Mutating a minibinder against a Nocardioides flavodoxin domain-containing protein

The target was a flavodoxin domain-containing protein from Nocardioides sp. YR527.

Target sequence: MRAAVVYESMFGNTATIATSVANGLRSAGVHVRVIPVTAAGDDVLRTHDLVVIGAPTHALGLSRPSTRADAVLRGAPAEVEARGVREWLEDLQDAHSVRIAVFDTRARAMRHLPGSAARHVAHLLRRRGYDVAPSTSFYVGGTEGPLGRHEEARAGDWATDLGHQMMRQVVV

Starting binder: DGSGFLTPDEAIEILQELVEKYKGNPRRKEVAELILKGFQLYKNDEDFDPDLFKNKDEFIRIFEDIVEEAKQ

Structure prediction before any mutation:
């Protein structure tokens, strides 16, 4: 069982959750690569049994060049401006034997507004015919953090459960 | 409005009014501007659920809760 965790992160919170997810999958016996979206190839869905995609919610959705430019002005690394999960998804080679899971980070104060990066990614991939698990959000205080006190542990537990589900399907 | 839930365009109108109303209140104005930009960028995404709010009063209560929680 091989998994990739592909993530986009502006201020480190989504990267921190991606690490917790990878560790949770590993504790379930899954072989895991953690890949920033800026280094992710177009063949990731063809070369893994499980792909977990993580993205920050920018305002009310999946980041766009304009929202990433705003993040760079507020201190995010310049390298993240040109390419996020939105652009990576457009470049992917088709593969339909892979299972996908999606998470996002979201400002807790804005939890009652519509829009979620994870829901948007899951929606796009389901329309392409992929098997996508229900999305999960992890909450931050404001756009830059910090993560909620228990969100790293919750991400690890979520990923361990996902890894166990994947390992049980091997018995078919 | 006649169907009982706010549309994204109606929410945008309310947020534009809040930005003008709070031009002398930088914190509230900034929150209104952030939410306004979010609606403008994302209202046409299929997964952007337009049925989240019953009416203007509920939307304004959510806005005030965001302002209160967004402070340290």

Every structure described here, and every gain, loss or lack of change in binding, is a computational estimate rather than a measurement.

1. Phe39Tyr/Ala70Leu changed a helix 2 residue lying against the target's Leu60 and Pro114, and a helix 3 residue that only grazed its Ala109. On a quick computational pass, the pair seemed to help binding. Tyr39 kept both contacts, Leu70 reached Ala109 and Gly142, and the binder's Ile66 picked up the target's Met110. Fuller nonpolar packing along helix 3 was the likely reason, though neither mutation was tested alone. This variant became the current lead.

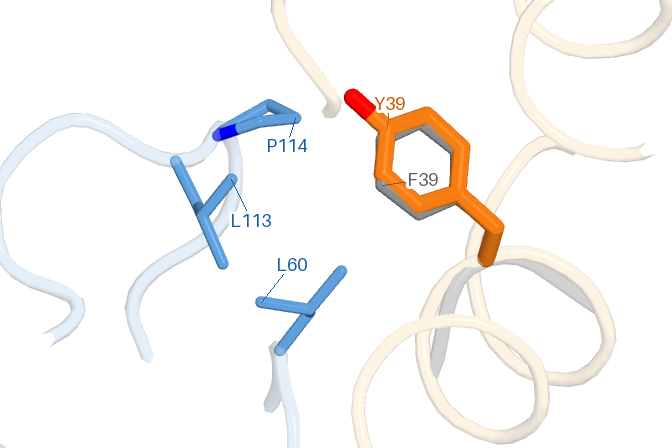
Phe39Tyr near the target's Leu60, Leu113 and Pro114, with the old side chain gray, the new one orange and target residues blue. Only one of the repeated predictions is pictured each time, with dashes for its possible hydrogen bonds; only those that persist from model to model count as bonds in the text.

2. Tyr42Leu/Leu70Ile replaced the new leucine and a helix 2 tyrosine that touched the target's Leu60, Gly61, Leu62 and Arg64 and hydrogen-bonded to the Leu62 backbone. Following these mutations, the binder was predicted to bind much more weakly. Leu42 merely brushed Pro114, Ile70 lost Gly142, and neighboring Leu41 lost its backbone hydrogen bond to the target's Arg64. Leucine has no polar group to offer that loop's backbone, which probably contributed. The lead was kept.

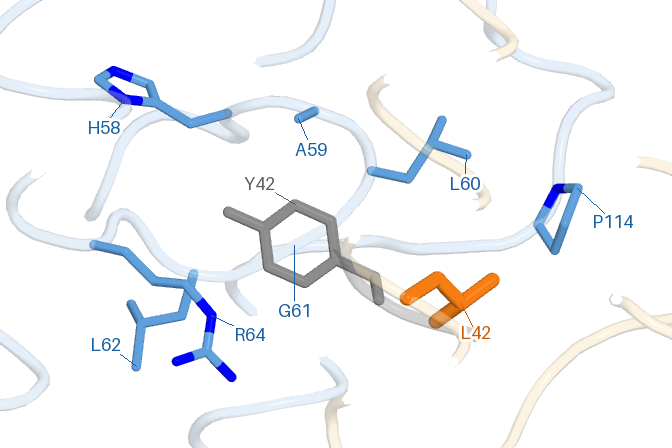
Tyr42Leu beside the target's Leu60, Gly61, Leu62, Arg64 and Pro114.

3. Leu34Gln/Tyr42Asn altered the same tyrosine and a helix 2 leucine touching the target's Met110. Predicted binding afterward was improved. Gln34 still met Met110, while Asn42 hydrogen-bonded to the backbone of the target's Ala59 and Leu60. Taken with the previous variant, this suggested that hydrogen bonding mattered more than bulk at position 42, although Gln34 may have contributed. Both mutations were carried forward.

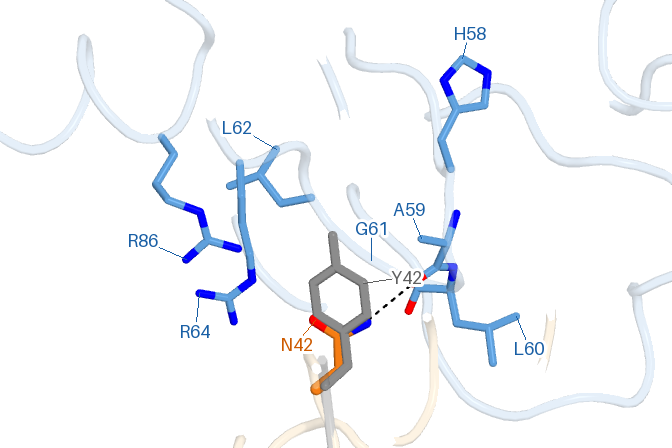
Tyr42Asn beside the target's Ala59, Leu60, Gly61 and Leu62.

4. Tyr39Arg/Asp49Asn/Glu69Asp changed the tyrosine on the target's Leu60 and Pro114, a loop aspartate skimming Pro114, and a helix 3 glutamate that touched Ala109 and formed salt bridges with Arg108 and Arg111. Per the model, the combination probably lowered affinity sharply. The binder could not be placed reliably, so there were no new contacts to read. Arg39 would put charge on a nonpolar patch, and the shorter Asp69 might fall short of the arginines. The variant was dropped.

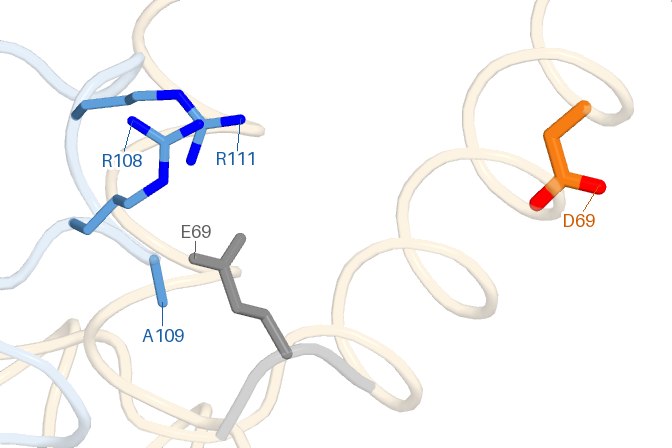
Glu69Asp, laid onto the earlier design's pose, near the target's Arg108, Ala109 and Arg111.

5. Ile35Ala/Leu70Phe exchanged a helix 2 isoleucine resting on the target's Leu113 and the leucine on its Ala109 and Gly142. Binding-wise, the modelled variant was badly impaired. Ala35 hardly reached Leu60 or Leu113, Phe70 kept only Ala109, and the binder's Ile66 lost Ala109. The alanine probably left a gap, and the rigid ring may have fitted poorly. Neither mutation was retained.

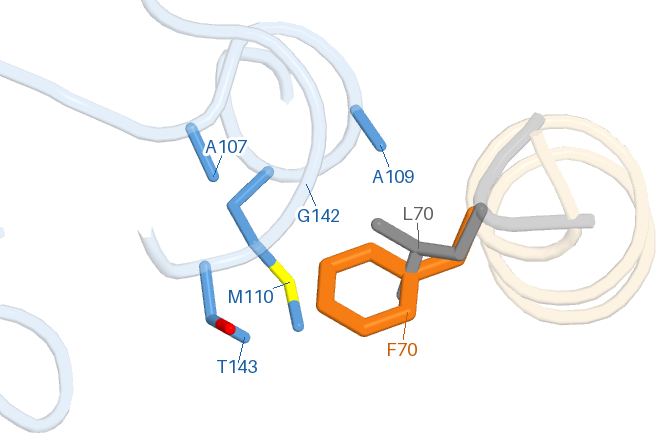
Leu70Phe near the target's Ala109, Met110 and Gly142.

6. Ile35Met/Phe48Arg/Ile62Leu involved that isoleucine again, a loop phenylalanine set against the target's Leu60, Pro114 and Gly115, and a helix 3 residue just within reach of Leu113. At first pass, the prediction was that this hurt binding severely. Met35 held Leu113 and Leu62 met the target's His112 and Leu113, but Arg48 made only glancing contact with His120 and His123. The binder's Tyr39 also lost Pro114. Removing the ring from its nonpolar seat seemed the likeliest cause, and the lead stood.

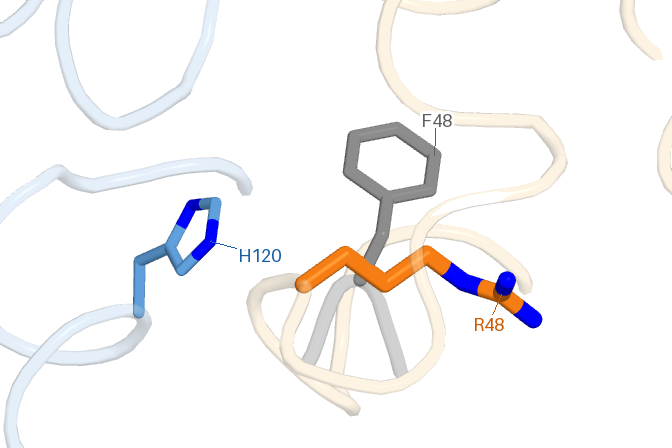
Phe48Arg near the target's His120, with the old binder laid onto the new pose.

7. Phe48Tyr/Glu69Arg added a hydroxyl to that ring and reversed the charge facing the target's Arg108 and Arg111. With these in place, computed binding was far weaker. Tyr48 hydrogen-bonded to the target's Leu60 backbone and touched Gly115 and His120, but left Pro114. Arg69 gave up both salt bridges and sat close to Arg111. Repulsion there was a plausible cause, as was the changed packing at position 48. The variant was set aside.

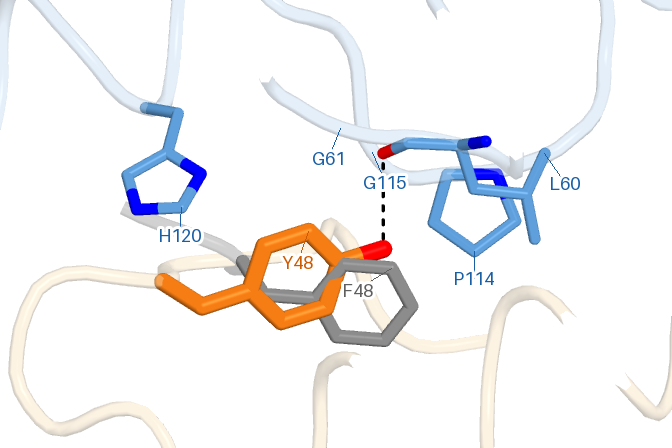
Phe48Tyr among the target's Leu60, Pro114, Gly115 and His120, with the old binder laid onto the new pose.

8. Asp45Asn/Glu46Gln neutralized two loop residues. Asp45 had paired with the target's Arg64 and touched His120, while Glu46 had paired with Arg127 and hydrogen-bonded to His123. Predicted binding was essentially unchanged. Both salt bridges and that hydrogen bond disappeared, but the amides still touched the histidines, and the binder's Phe48 gained a backbone hydrogen bond to the target's Gly115. Either the ion pairs were worth little, as is common near solvent, or the new bond compensated. The current lead stayed.

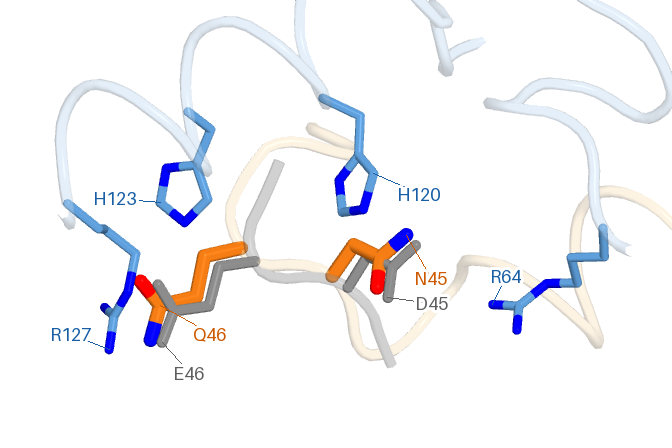
Asp45Asn/Glu46Gln near the target's Arg64, His120, His123 and Arg127.

9. Ser3Asp/Leu70Met changed an N-terminal residue with no lasting target contact and the leucine on the target's Ala109 and Gly142. According to the model, this probably did not alter affinity. Asp3 stayed clear, and Met70 kept Ala109 while trading Gly142 for Met110. A flexible nonpolar chain apparently served about as well as leucine, but the variant was not adopted.

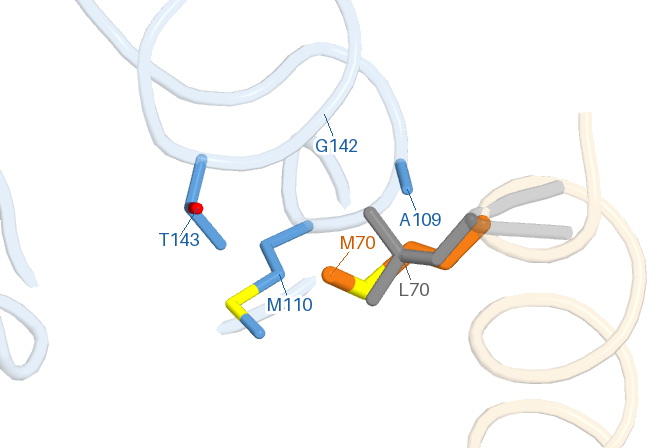
Leu70Met near the target's Ala109, Met110 and Gly142.

10. Pro8Ala/Glu30Lys/Ile66Thr changed two residues without steady target contacts and a helix 3 isoleucine touching the target's Ala109, Met110 and Leu113. In predicted binding, the variant was about level with the lead. Ala8 and Lys30 remained uninvolved. Thr66 lost Leu113 but kept the other two contacts and hydrogen-bonded to the Ala109 backbone, which perhaps offset the lost packing. The lead did not change.

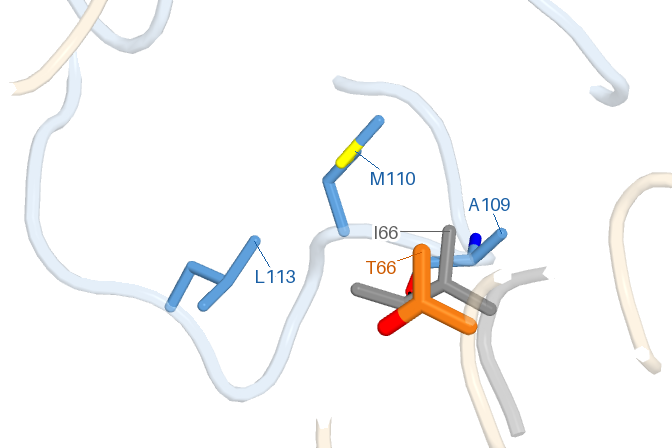
Ile66Thr against the target's Ala109, Met110 and Leu113.

11. Gln34Ser/Lys37Glu/Pro50Phe replaced the glutamine on the target's Met110, a helix 2 lysine salt-bridged to its Asp70, and a loop proline grazing its Pro114. A quick look at the prediction suggested serious harm to binding. Ser34 lost contact, and Glu37 touched Ala59 but lay near the target's Asp70. Phe50 did settle against Pro114. Turning an ion pair into a repulsion was the most obvious suspect, and the variant was discarded.

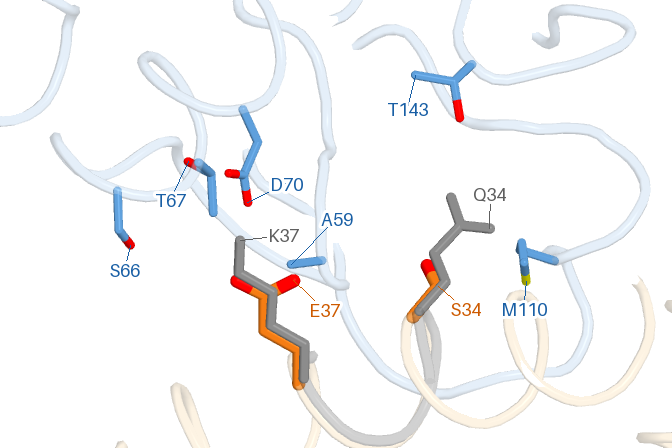
Gln34Ser/Lys37Glu near the target's Ala59, Asp70 and Met110.

12. Lys37Glu/Leu70Asp combined that charge reversal with a change to the binder's leucine on the target's Ala109 and Gly142. Following this pair, the binder was expected to bind far more weakly. No trustworthy binding mode emerged. Besides the probable repulsion at position 37, a carboxylate at the binder's position 70 would be costly to bury against nonpolar surface. The lead was retained.

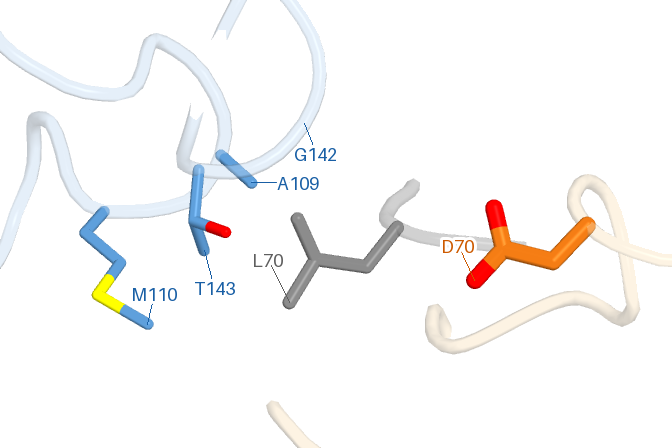
Leu70Asp, laid onto the earlier design's pose, near the target's Ala109, Met110 and Gly142.

13. Phe48Asn/Ile66Val shrank the ring on the target's Leu60, Pro114 and Gly115, and the isoleucine on its Ala109, Met110 and Leu113. Computed binding was greatly reduced. Asn48 only skimmed Leu60, Gly115 and His120, and Val66 lost Leu113. Since Thr66 had lost the same contact in a neutral variant, the missing ring was the likelier cause, though valine also lacks threonine's hydroxyl. Neither mutation went forward.

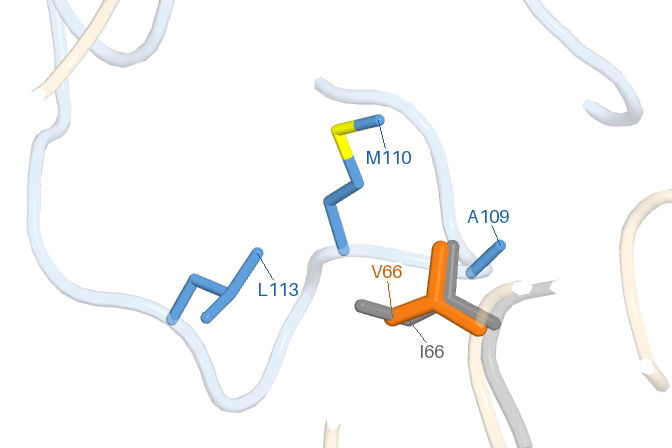
Ile66Val near the target's Ala109, Met110 and Leu113.

14. Gly38Met/Tyr39Val/Leu41Trp altered three helix 2 residues. Gly38 had lightly touched the target's Ala59 and Leu60, Tyr39 had covered Leu60 and Pro114, and Leu41 had lain against Arg64, hydrogen-bonding through its backbone. The model indicated a probable steep fall in affinity. It found no dependable placement for the binder. Met38 and Trp41 may have crowded a close approach, while Val39 removed an aromatic surface. The current lead remained.

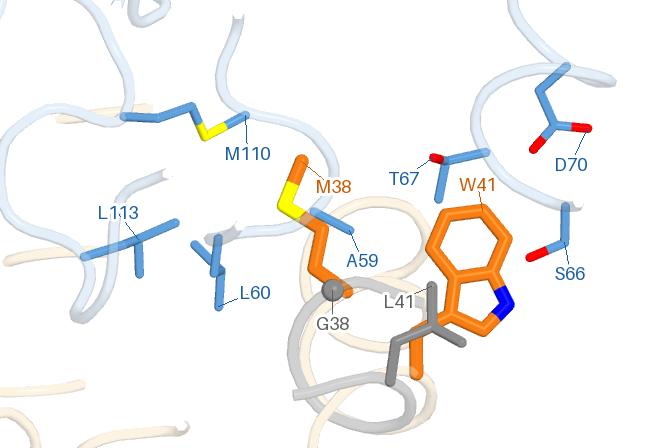
Gly38Met/Leu41Trp near the target's Ala59, Leu60, Thr67 and Asp70.

15. Asp1Ser/Asp47Arg/Phe63Tyr changed two residues with no steady target contact and the loop residue Asp47, which hydrogen-bonded to the target's His120 and touched His123. Binding-wise, the variant was predicted to be improved. Ser1 and Tyr63 made no lasting target contacts, and Arg47 kept His123 but sat near the like-charged Arg119. The binder's Asp49 gained a salt bridge to Arg119 and Phe48 a backbone hydrogen bond to the target's Gly115, while Gln34 lost Met110 and Asn42 lost its bond to Leu60. These mixed changes did not clearly explain the gain. All three mutations were kept.

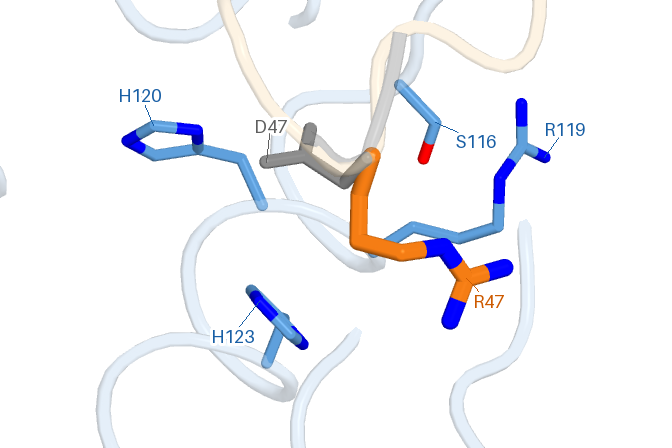
Asp47Arg near the target's Arg119, His120 and His123.

That variant was the best overall, with a confidently modelled interface and far better predicted binding than the start. It carried Asp1Ser/Leu34Gln/Phe39Tyr/Tyr42Asn/Asp47Arg/Phe63Tyr/Ala70Leu.

Final binder: SGSGFLTPDEAIEILQELVEKYKGNPRRKEVAEQILKGYQLNKNDERFDPDLFKNKDEFIRIYEDIVEELKQ

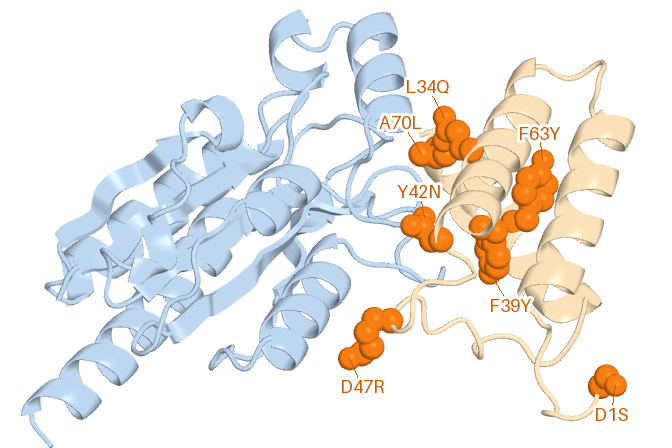
The final complex, with the target pale blue, the binder pale orange and side chains that differ from the start as orange spheres.

Because the mutations came in groups, the preferences at single positions are inferences. The predictions favored nonpolar cover for the target's Leu60, Leu113 and Pro114, supplied by the binder's Phe48, an aromatic ring at 39 and Ile35. Against the target's Ala109 they favored leucine or methionine at binder position 70, and isoleucine or a hydrogen-bonding threonine at 66. Position 42 did best with asparagine bonding to the target's backbone around Ala59.

Among charges, they favored the binder's Lys37 opposite the target's Asp70, and Glu69 opposite Arg108 and Arg111, whereas the acids at 45 and 46 appeared dispensable. The changes to avoid, by these predictions, were reversing the charge at 37 or 69, replacing Phe48 with anything more polar, losing the ring at 39 or the hydrogen bonding at 42, putting an acid at binder position 70, and possibly adding bulk at 38 and 41.